# Designing a minibinder against a cyanobacterial CARDB domain protein

The target is a CARDB domain-containing protein from Cyanophyceae, and the sequence used here may represent just one of its domains.

Target sequence: MLISNFEILVKPIAPAGPPGVARTVVQAYFLTISNLDPNSDVSLDIDFTAITPDLSTNVITFFDVIGSNDPSALIPLPGGKKFRRTVTLPACDTGLFLLQPDIIINPALLTAANLEIRGYVEISVSPLSAIPAVQLLVTPEHRGTFIPQDLIPPPDLDFDQLAYALPIAGGKAIIALP

The site is mostly strands and loops. It includes strand residues Phe30, Phe62 and Thr145, a loop carrying Ile103 to Ile105, and another carrying Leu157 and Phe159. The binder has 68 residues, with two helices and four strands.

Starting design: DEKALRILNKVQDFYPEVFKDYKNIKLVYKKEDKDGNIVYIFELTGDKPAYFLQILFHDGSPMVNLIQ

A model of the two together, with the target as the first chain:
């Protein structure tokens, strides 16, 4: 089921400004997911589709229910344009899924400052799920931080933040899967 | 601080080739903003120039960025 668009950014913000003022935005996609089933765990396939450019190796995911905040790469699906992570949500519980630029493995993303990936997000019940059907409550967001382009010597490390909610496909936050 | 150290350890285990050259990791910045977001910045030092690892908690889940 289609959930929302997404946009992953590592790029300069306007205006460019003097060297000490210039900022690079790092924007991520956040998805809050509640399993509304009163009795059963659900396993979900979360799929990101991006074409021009594709996600490739430029991103990392985190998923959390119990404070674990587990990092994982996305698994490329056949065709190379759709990338998946499978997660499990306990009955009545809520998880937070994060897709961000992977600046740790790719430090050049920050210096190049030209990453802009747009696409859309889908959720389906995994074939490995304990139940084949579920109701979810979903909240898609973009969140990010503004990194100074000149950190030498490292000055004030007080970075600004951004956060905004995204429109949900079909206009309803409660969704029924399949 | 326990949450940030847990994330730091998971990130080091997930990216061992990135972190192998650093001998010291020190918390150098912590701030909670008015919206409850918490920023931690760790300084990584060793045989290479210092790097900064930012861990930013937005509503309990971290963004993690390595800043050179």
């Amino acid at each position: 089921m289609l959930i929302s668009n997404f946009e992953i950014l590592v790029k300069p913000i306007a205006p460019a400004g003097p060297p000490g003022v210039a900022r690079t935005v790092v924007q991520a996609y956040f998805l809050t997911i509640s399993n509304l089933d009163p009795n059963s765990d659900v396993s979900l396939d979360i799929d990101f589709t991006a074409i021009t450019p594709d996600l490739s190796t430029n991103v990392i995911t985190f998923f959390d229910v119990i404070g674990s905040n587990d990092p994982s790469a996305l698994i490329p699906l056949p065709g190379g344009k759709k990338f998946r992570r499978t997660v499990t949500l306990p009955a009545c519980d809520t998880g937070l899924f994060l897709l961000q630029p992977d600046i740790i493995i790719n430090p050049a993303l920050l210096t190049a400052a030209n990453l802009e990936i747009r696409g859309y997000v889908e959720i389906s019940v995994s074939p490995l799920s304990a139940i084949p059907a579920v109701q979810l409550l979903v909240t898609p967001e973009h969140r990010g931080t503004f990194i100074p382009q000149d950190l030498i010597p490292p000055p004030d490390l007080d970075f600004d933040q951004l956060a905004y909610a995204l429109p949900i496909a079909g206009g309803k936050a409660i969704i029924a899967l399949p | 601080d326990e949450k940030a150290l847990r994330i730091l350890n998971k990130v080091q285990d997930f990216y061992p080739e990135v972190f192998k050259d650093y001998k010291n990791i020190k918390l150098v910045y912590k701030k909670e903003d008015k919206d409850g977001n918490i920023v931690y910045i760790f300084e990584l030092t060793g045989d290479k120039p210092a790097y900064f690892l930012q861990i930013l908690f937005h509503d309990g889940s971290p963004m993690v960025n390595l800043i050179q």

All structures and binding effects below are computed, and would need confirming by experiment. Mutations are always in the binder, and each variant is compared with the working design, the best so far.

## The helices, the fourth strand and a peripheral charge

The first variant is Lys10Phe + Val18Ile. Lys10, in helix 1, forms a salt bridge with target Asp70 and a hydrogen bond to the target's Ser68 backbone, while Val18, in helix 2, rests on target Ile105. Predicted affinity is lower, and no reliable complex emerges. Phenylalanine can make neither of lysine's polar interactions, a plausible cause, although Val18Ile may contribute.

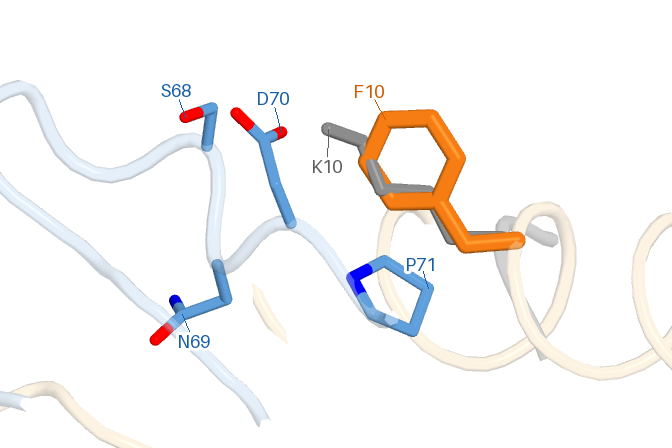
Lys10Phe near target Ser68, Asp70 and Pro71, with the old side chain gray, the new one orange and target residues blue. In every panel, a dashed line is a polar contact in that particular model; the text counts only contacts that most of the models share.

His58Lys + Asn65Ile replaces a loop histidine that hydrogen-bonds to target Arg143 and Gln161, and a strand 4 asparagine that hydrogen-bonds to target Gln100. The result is a large predicted loss, with the binder's placement uncertain. Lysine beside Arg143 could be repelled, but the two mutations cannot be judged separately.

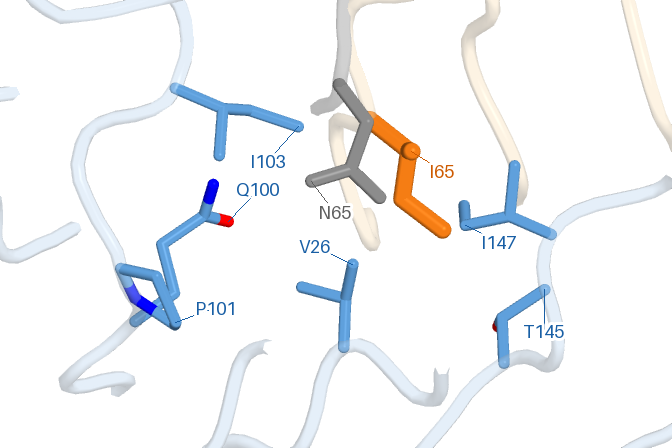
Asn65Ile among target Val26, Gln100, Ile103 and Ile147.

Met63Ile alters a strand 4 residue nestled among target Val26, Ala28, Phe30, Leu98 and Gly144. Predicted affinity falls, and the binding mode is unresolved. Both side chains are hydrophobic, so shape probably matters: isoleucine branches near the backbone and lacks methionine's flexible reach.

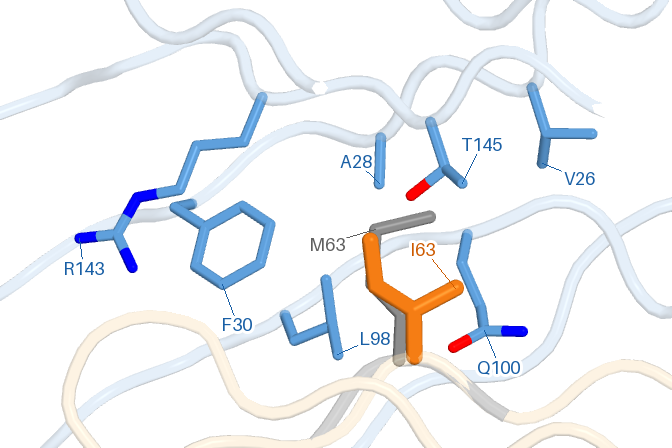
Met63Ile beside target Val26, Ala28, Phe30 and Leu98.

In strand 1, Lys31Arg changes the salt-bridge partner of target Asp158. A large predicted loss follows, without a dependable docked structure. Arginine keeps the positive charge, so the contacts do not explain this result.

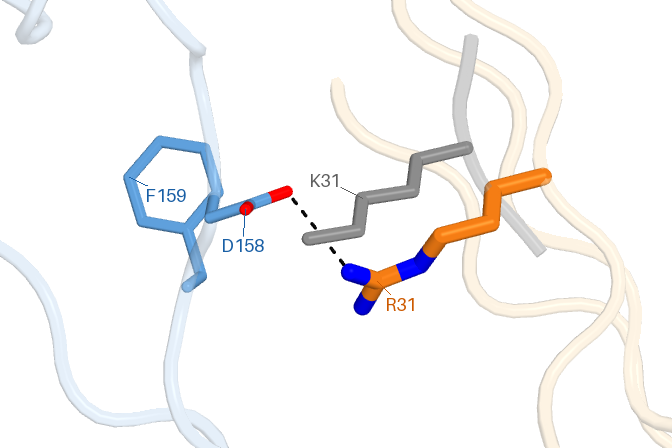
Lys31Arg near target Asp158 and Phe159.

## The interface rim and the hydrophobic patches

Arg6Gln removes a charge from a helix 1 position that only grazes target Gly67. Predicted affinity is essentially unchanged. Glutamine grazes the same residue and a few contacts shift elsewhere, suggesting that this charge matters little. The mutation is not retained.

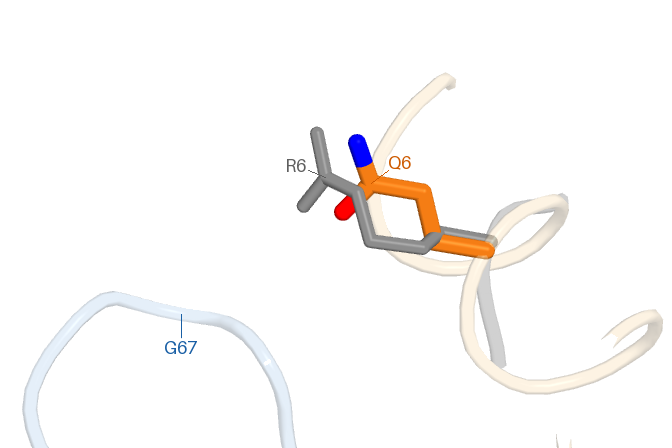
Arg6Gln next to target Gly67.

Next comes Tyr15Met + Tyr29Met. Tyr15, in the loop between the helices, lies against target Ile60, Ile104 and Ile105 and hydrogen-bonds to target Asp102; Tyr29, in strand 1, brushes target Leu157 and Asp158. Predicted affinity is much lower, and no convincing complex forms. Losing Tyr15's ring and hydroxyl is the likelier cause, though neither mutation is tested alone.

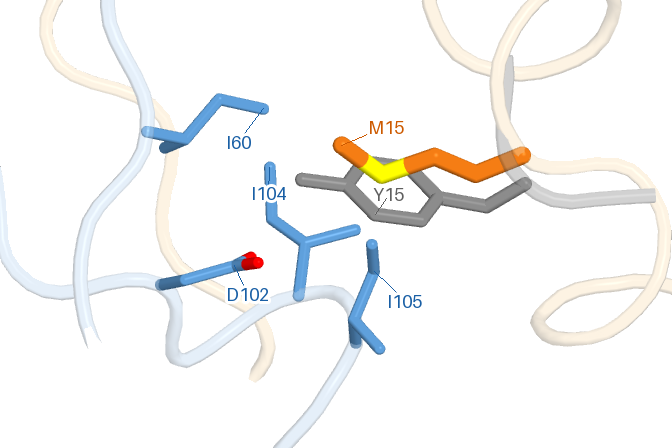
Tyr15Met beside target Ile60, Asp102, Ile104 and Ile105.

Met63His returns to the methionine in the pocket lined by target Ala28, Phe30 and Leu98. This brings a large predicted loss and an unsettled binding mode. A rigid, polar ring probably suits this largely nonpolar hollow even less than isoleucine does.

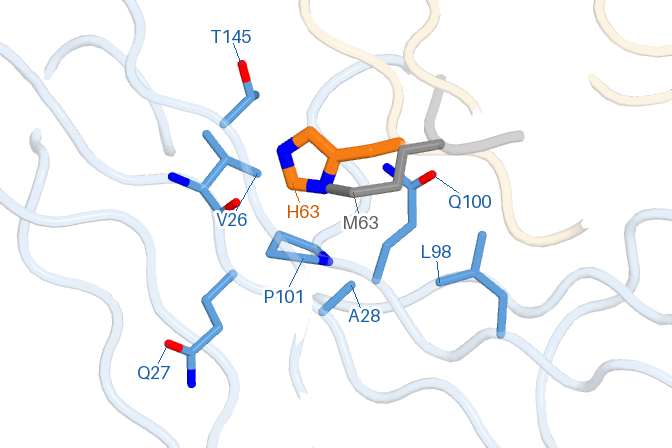
Met63His laid onto the working design's pose, near target Val26, Ala28 and Leu98.

Phe19Asn + Ile67Met changes a helix 2 contact with target Ile104 and a strand 4 contact with target Ile147 and Leu151. Predicted affinity drops sharply, and the binder cannot be placed reliably. Asparagine would cover Ile104 poorly and might weaken the binder's own core, but the methionine may share responsibility.

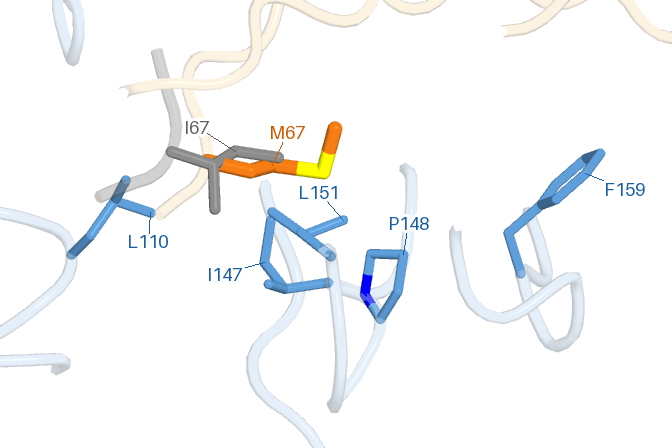
Ile67Met near target Leu110, Ile147 and Leu151.

In Asp59Ile + Val64Gln, the loop aspartate lies just within reach of target Arg143. The strand 4 valine contacts target Phe62 and Ile104 and makes a backbone hydrogen bond to target Gln100. The pair gives a large predicted loss, leaving no trustworthy pose. Either removing a negative charge near arginine or pushing a longer, polar side chain between hydrophobic residues could account for it.

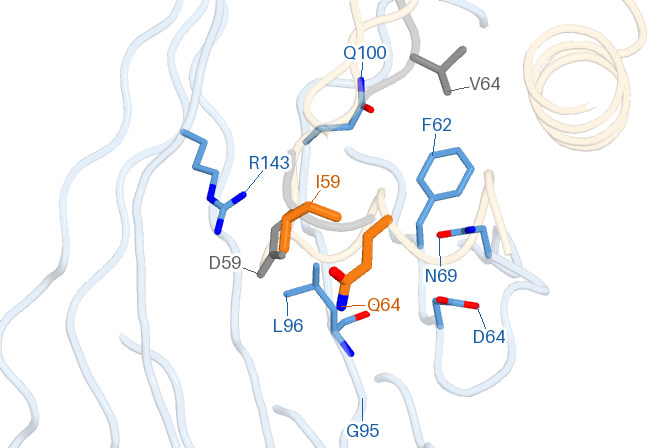
Asp59Ile + Val64Gln laid onto the working design's pose, near target Phe62, Gln100 and Arg143.

## The sheet and the neighboring helix

Phe52Pro affects a strand 3 residue with no persistent target contact. Predicted affinity is lower, and the docking is uncertain. Proline lacks the backbone NH used in strand pairing, so it may disturb the binder's sheet.

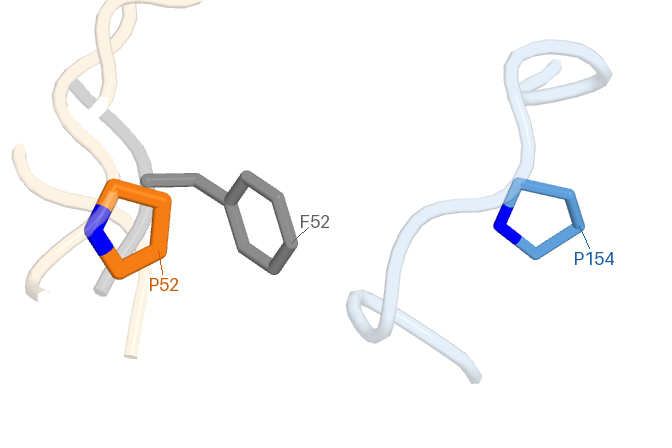
Phe52Pro near target Pro154.

Val64Ala shortens the side chain that meets target Phe62 and Ile104. Predicted affinity holds about level. Alanine gives up both contacts but preserves the backbone hydrogen bond to target Gln100, suggesting that the backbone matters more here than side-chain bulk. The working design keeps valine.

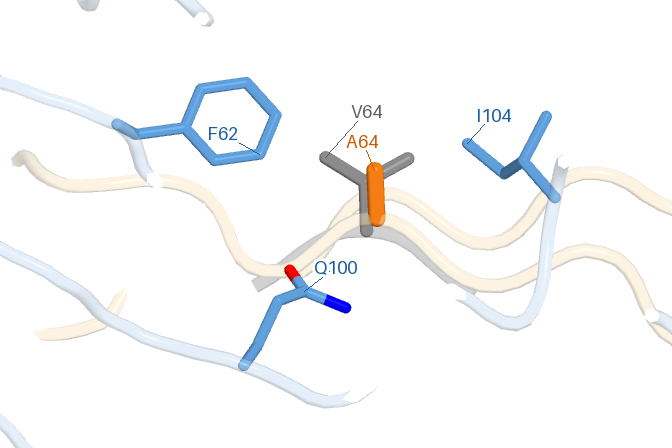
Val64Ala beside target Phe62, Gln100 and Ile104.

Met63Asp + Gln68Leu replaces the pocket methionine together with the terminal glutamine, which touches target Pro107. The predicted loss is large, and no well-defined complex remains. Burying a charge against target Phe30 and Leu98 should be costly, in keeping with the other substitutions at position 63, although Gln68Leu is not isolated.

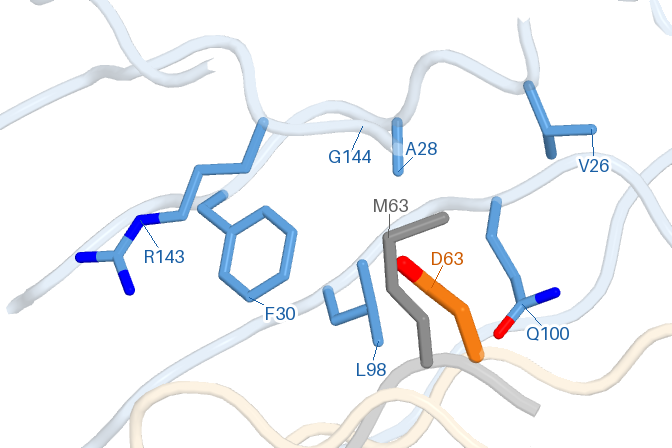
Met63Asp laid onto the working design's pose, among target Ala28, Phe30, Leu98 and Arg143.

Leu66Trp enlarges a strand 4 residue that leans on target Ile104. Predicted affinity declines, with no clear binding mode. The indole ring may be too bulky to fit beside this target loop.

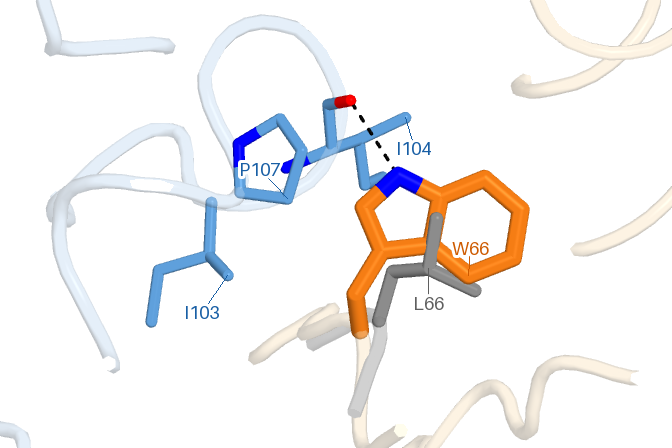
Leu66Trp near target Ile103, Ile104 and Pro107.

Val11Phe puts an aromatic ring where helix 1 meets target Phe62. This too is a predicted loss, and the binder's position is poorly defined. The ring may crowd a space that valine already fills.

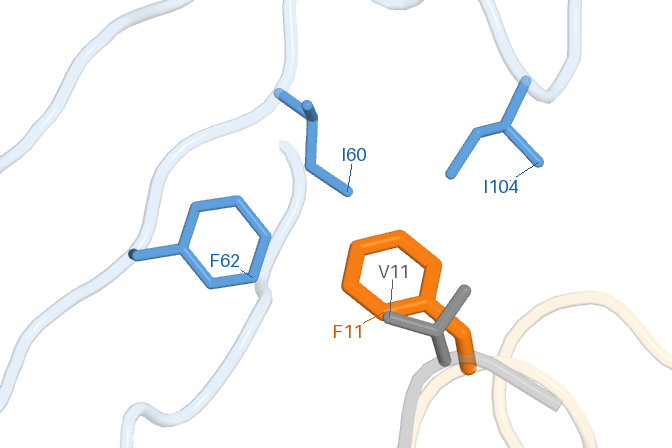
Val11Phe beside target Ile60, Phe62 and Ile104.

## Strands 3 and 4 and the outer helix face

Pro49Lys changes a strand 3 residue that makes no lasting contact with the target. The result is a large predicted gain, and this variant becomes the working design. Lys49 also stays clear of the target, but contacts change elsewhere. Binder Tyr29 hydrogen-bonds to the target's Leu157 backbone, binder Tyr51 and Leu53 meet target Ile152 and Phe159, respectively, and binder His58 leaves target Arg143 and Gly144. The effect is probably indirect: replacing proline may let the strand pair more regularly and present its neighbors better.

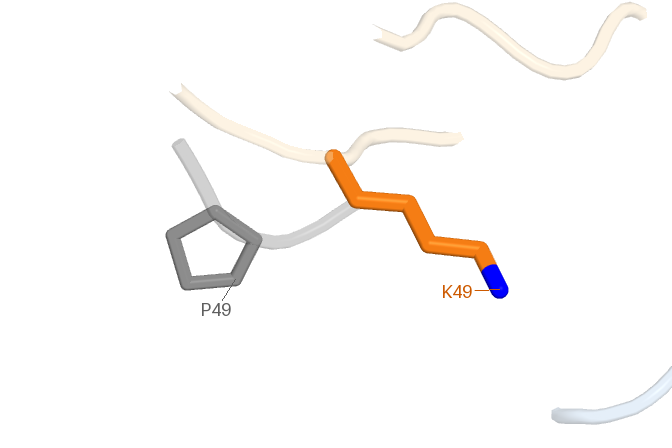
Pro49Lys, with the old binder laid onto the new pose and no target residue close enough to draw.

Ile55Thr + Asn65Ile is built on this design, in which Ile55 of strand 3 touches target Thr145 and Asn65 now lies against target Ile103. Predicted affinity is higher, and both mutations join the working design. Thr55 hydrogen-bonds to target Thr145 and contacts target Gln161, while Ile65 sits among target Val26, Ile103 and Ile147. Each side chain seems better matched to the polarity of its surroundings, but neither can take sole credit. Asn65Ile was also part of an earlier large predicted loss, which may therefore reflect His58Lys or the different background.

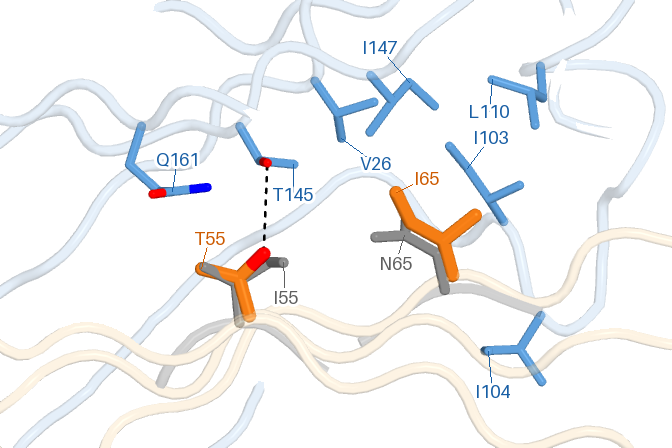
Ile55Thr + Asn65Ile with target Val26, Ile103, Thr145, Ile147 and Gln161.

Leu5Ile + Asn9Arg alters two helix 1 positions that have no steady partner on the target. There is no appreciable change in predicted affinity. Neither new side chain engages the target, which probably explains the indifference, and the pair is not carried forward.

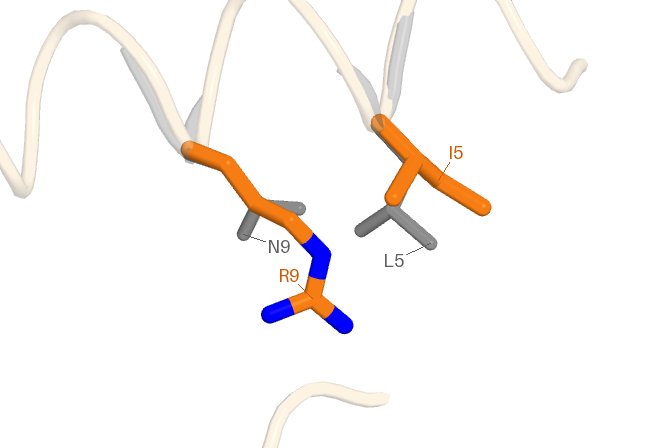
Leu5Ile + Asn9Arg, with no target residue close enough to draw.

## What the target asks of a binder

The best design carries Pro49Lys + Ile55Thr + Asn65Ile. Its predicted affinity is much higher than that of the starting design, and its interface is modelled with confidence.

Final design: DEKALRILNKVQDFYPEVFKDYKNIKLVYKKEDKDGNIVYIFELTGDKKAYFLQTLFHDGSPMVILIQ

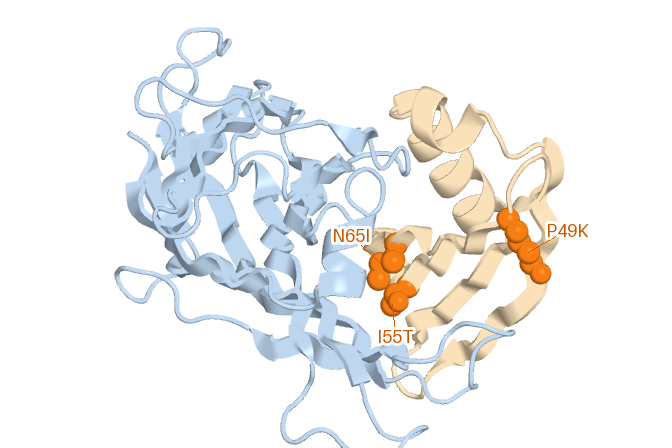
The whole final complex, with the target pale blue, the binder pale orange and side chains that differ from the start as orange spheres.

The predictions favor a hydrophobic fourth strand in the binder. Position 63 prefers flexible methionine, which lies against target Val26, Ala28 and Phe30. Position 64 accepts valine or alanine, with its backbone bonded to target Gln100. Medium-sized aliphatic side chains at 65 to 67 cover target Ile103, Ile104, Ile147 and Leu151.

Around the binder's helices, the predictions favor compact valine at 11 against target Phe62, and are consistent with keeping Tyr15 and Phe19 over target Ile104. Polar groups appear useful where they have partners: binder Lys10 with target Asp70, Tyr15 with target Asp102, Thr55 with target Thr145, and Asp59 with target Arg143. The evidence for these pairings comes only from combined mutations and modelled contacts.

The predictions disfavor branched, polar or charged replacements at 63, large rings at 11 and 66, and arginine at 31 in the starting design. They also disfavor proline at 49 or 52 in strand 3, where the binder's own backbone seems to matter even without direct contact with the target.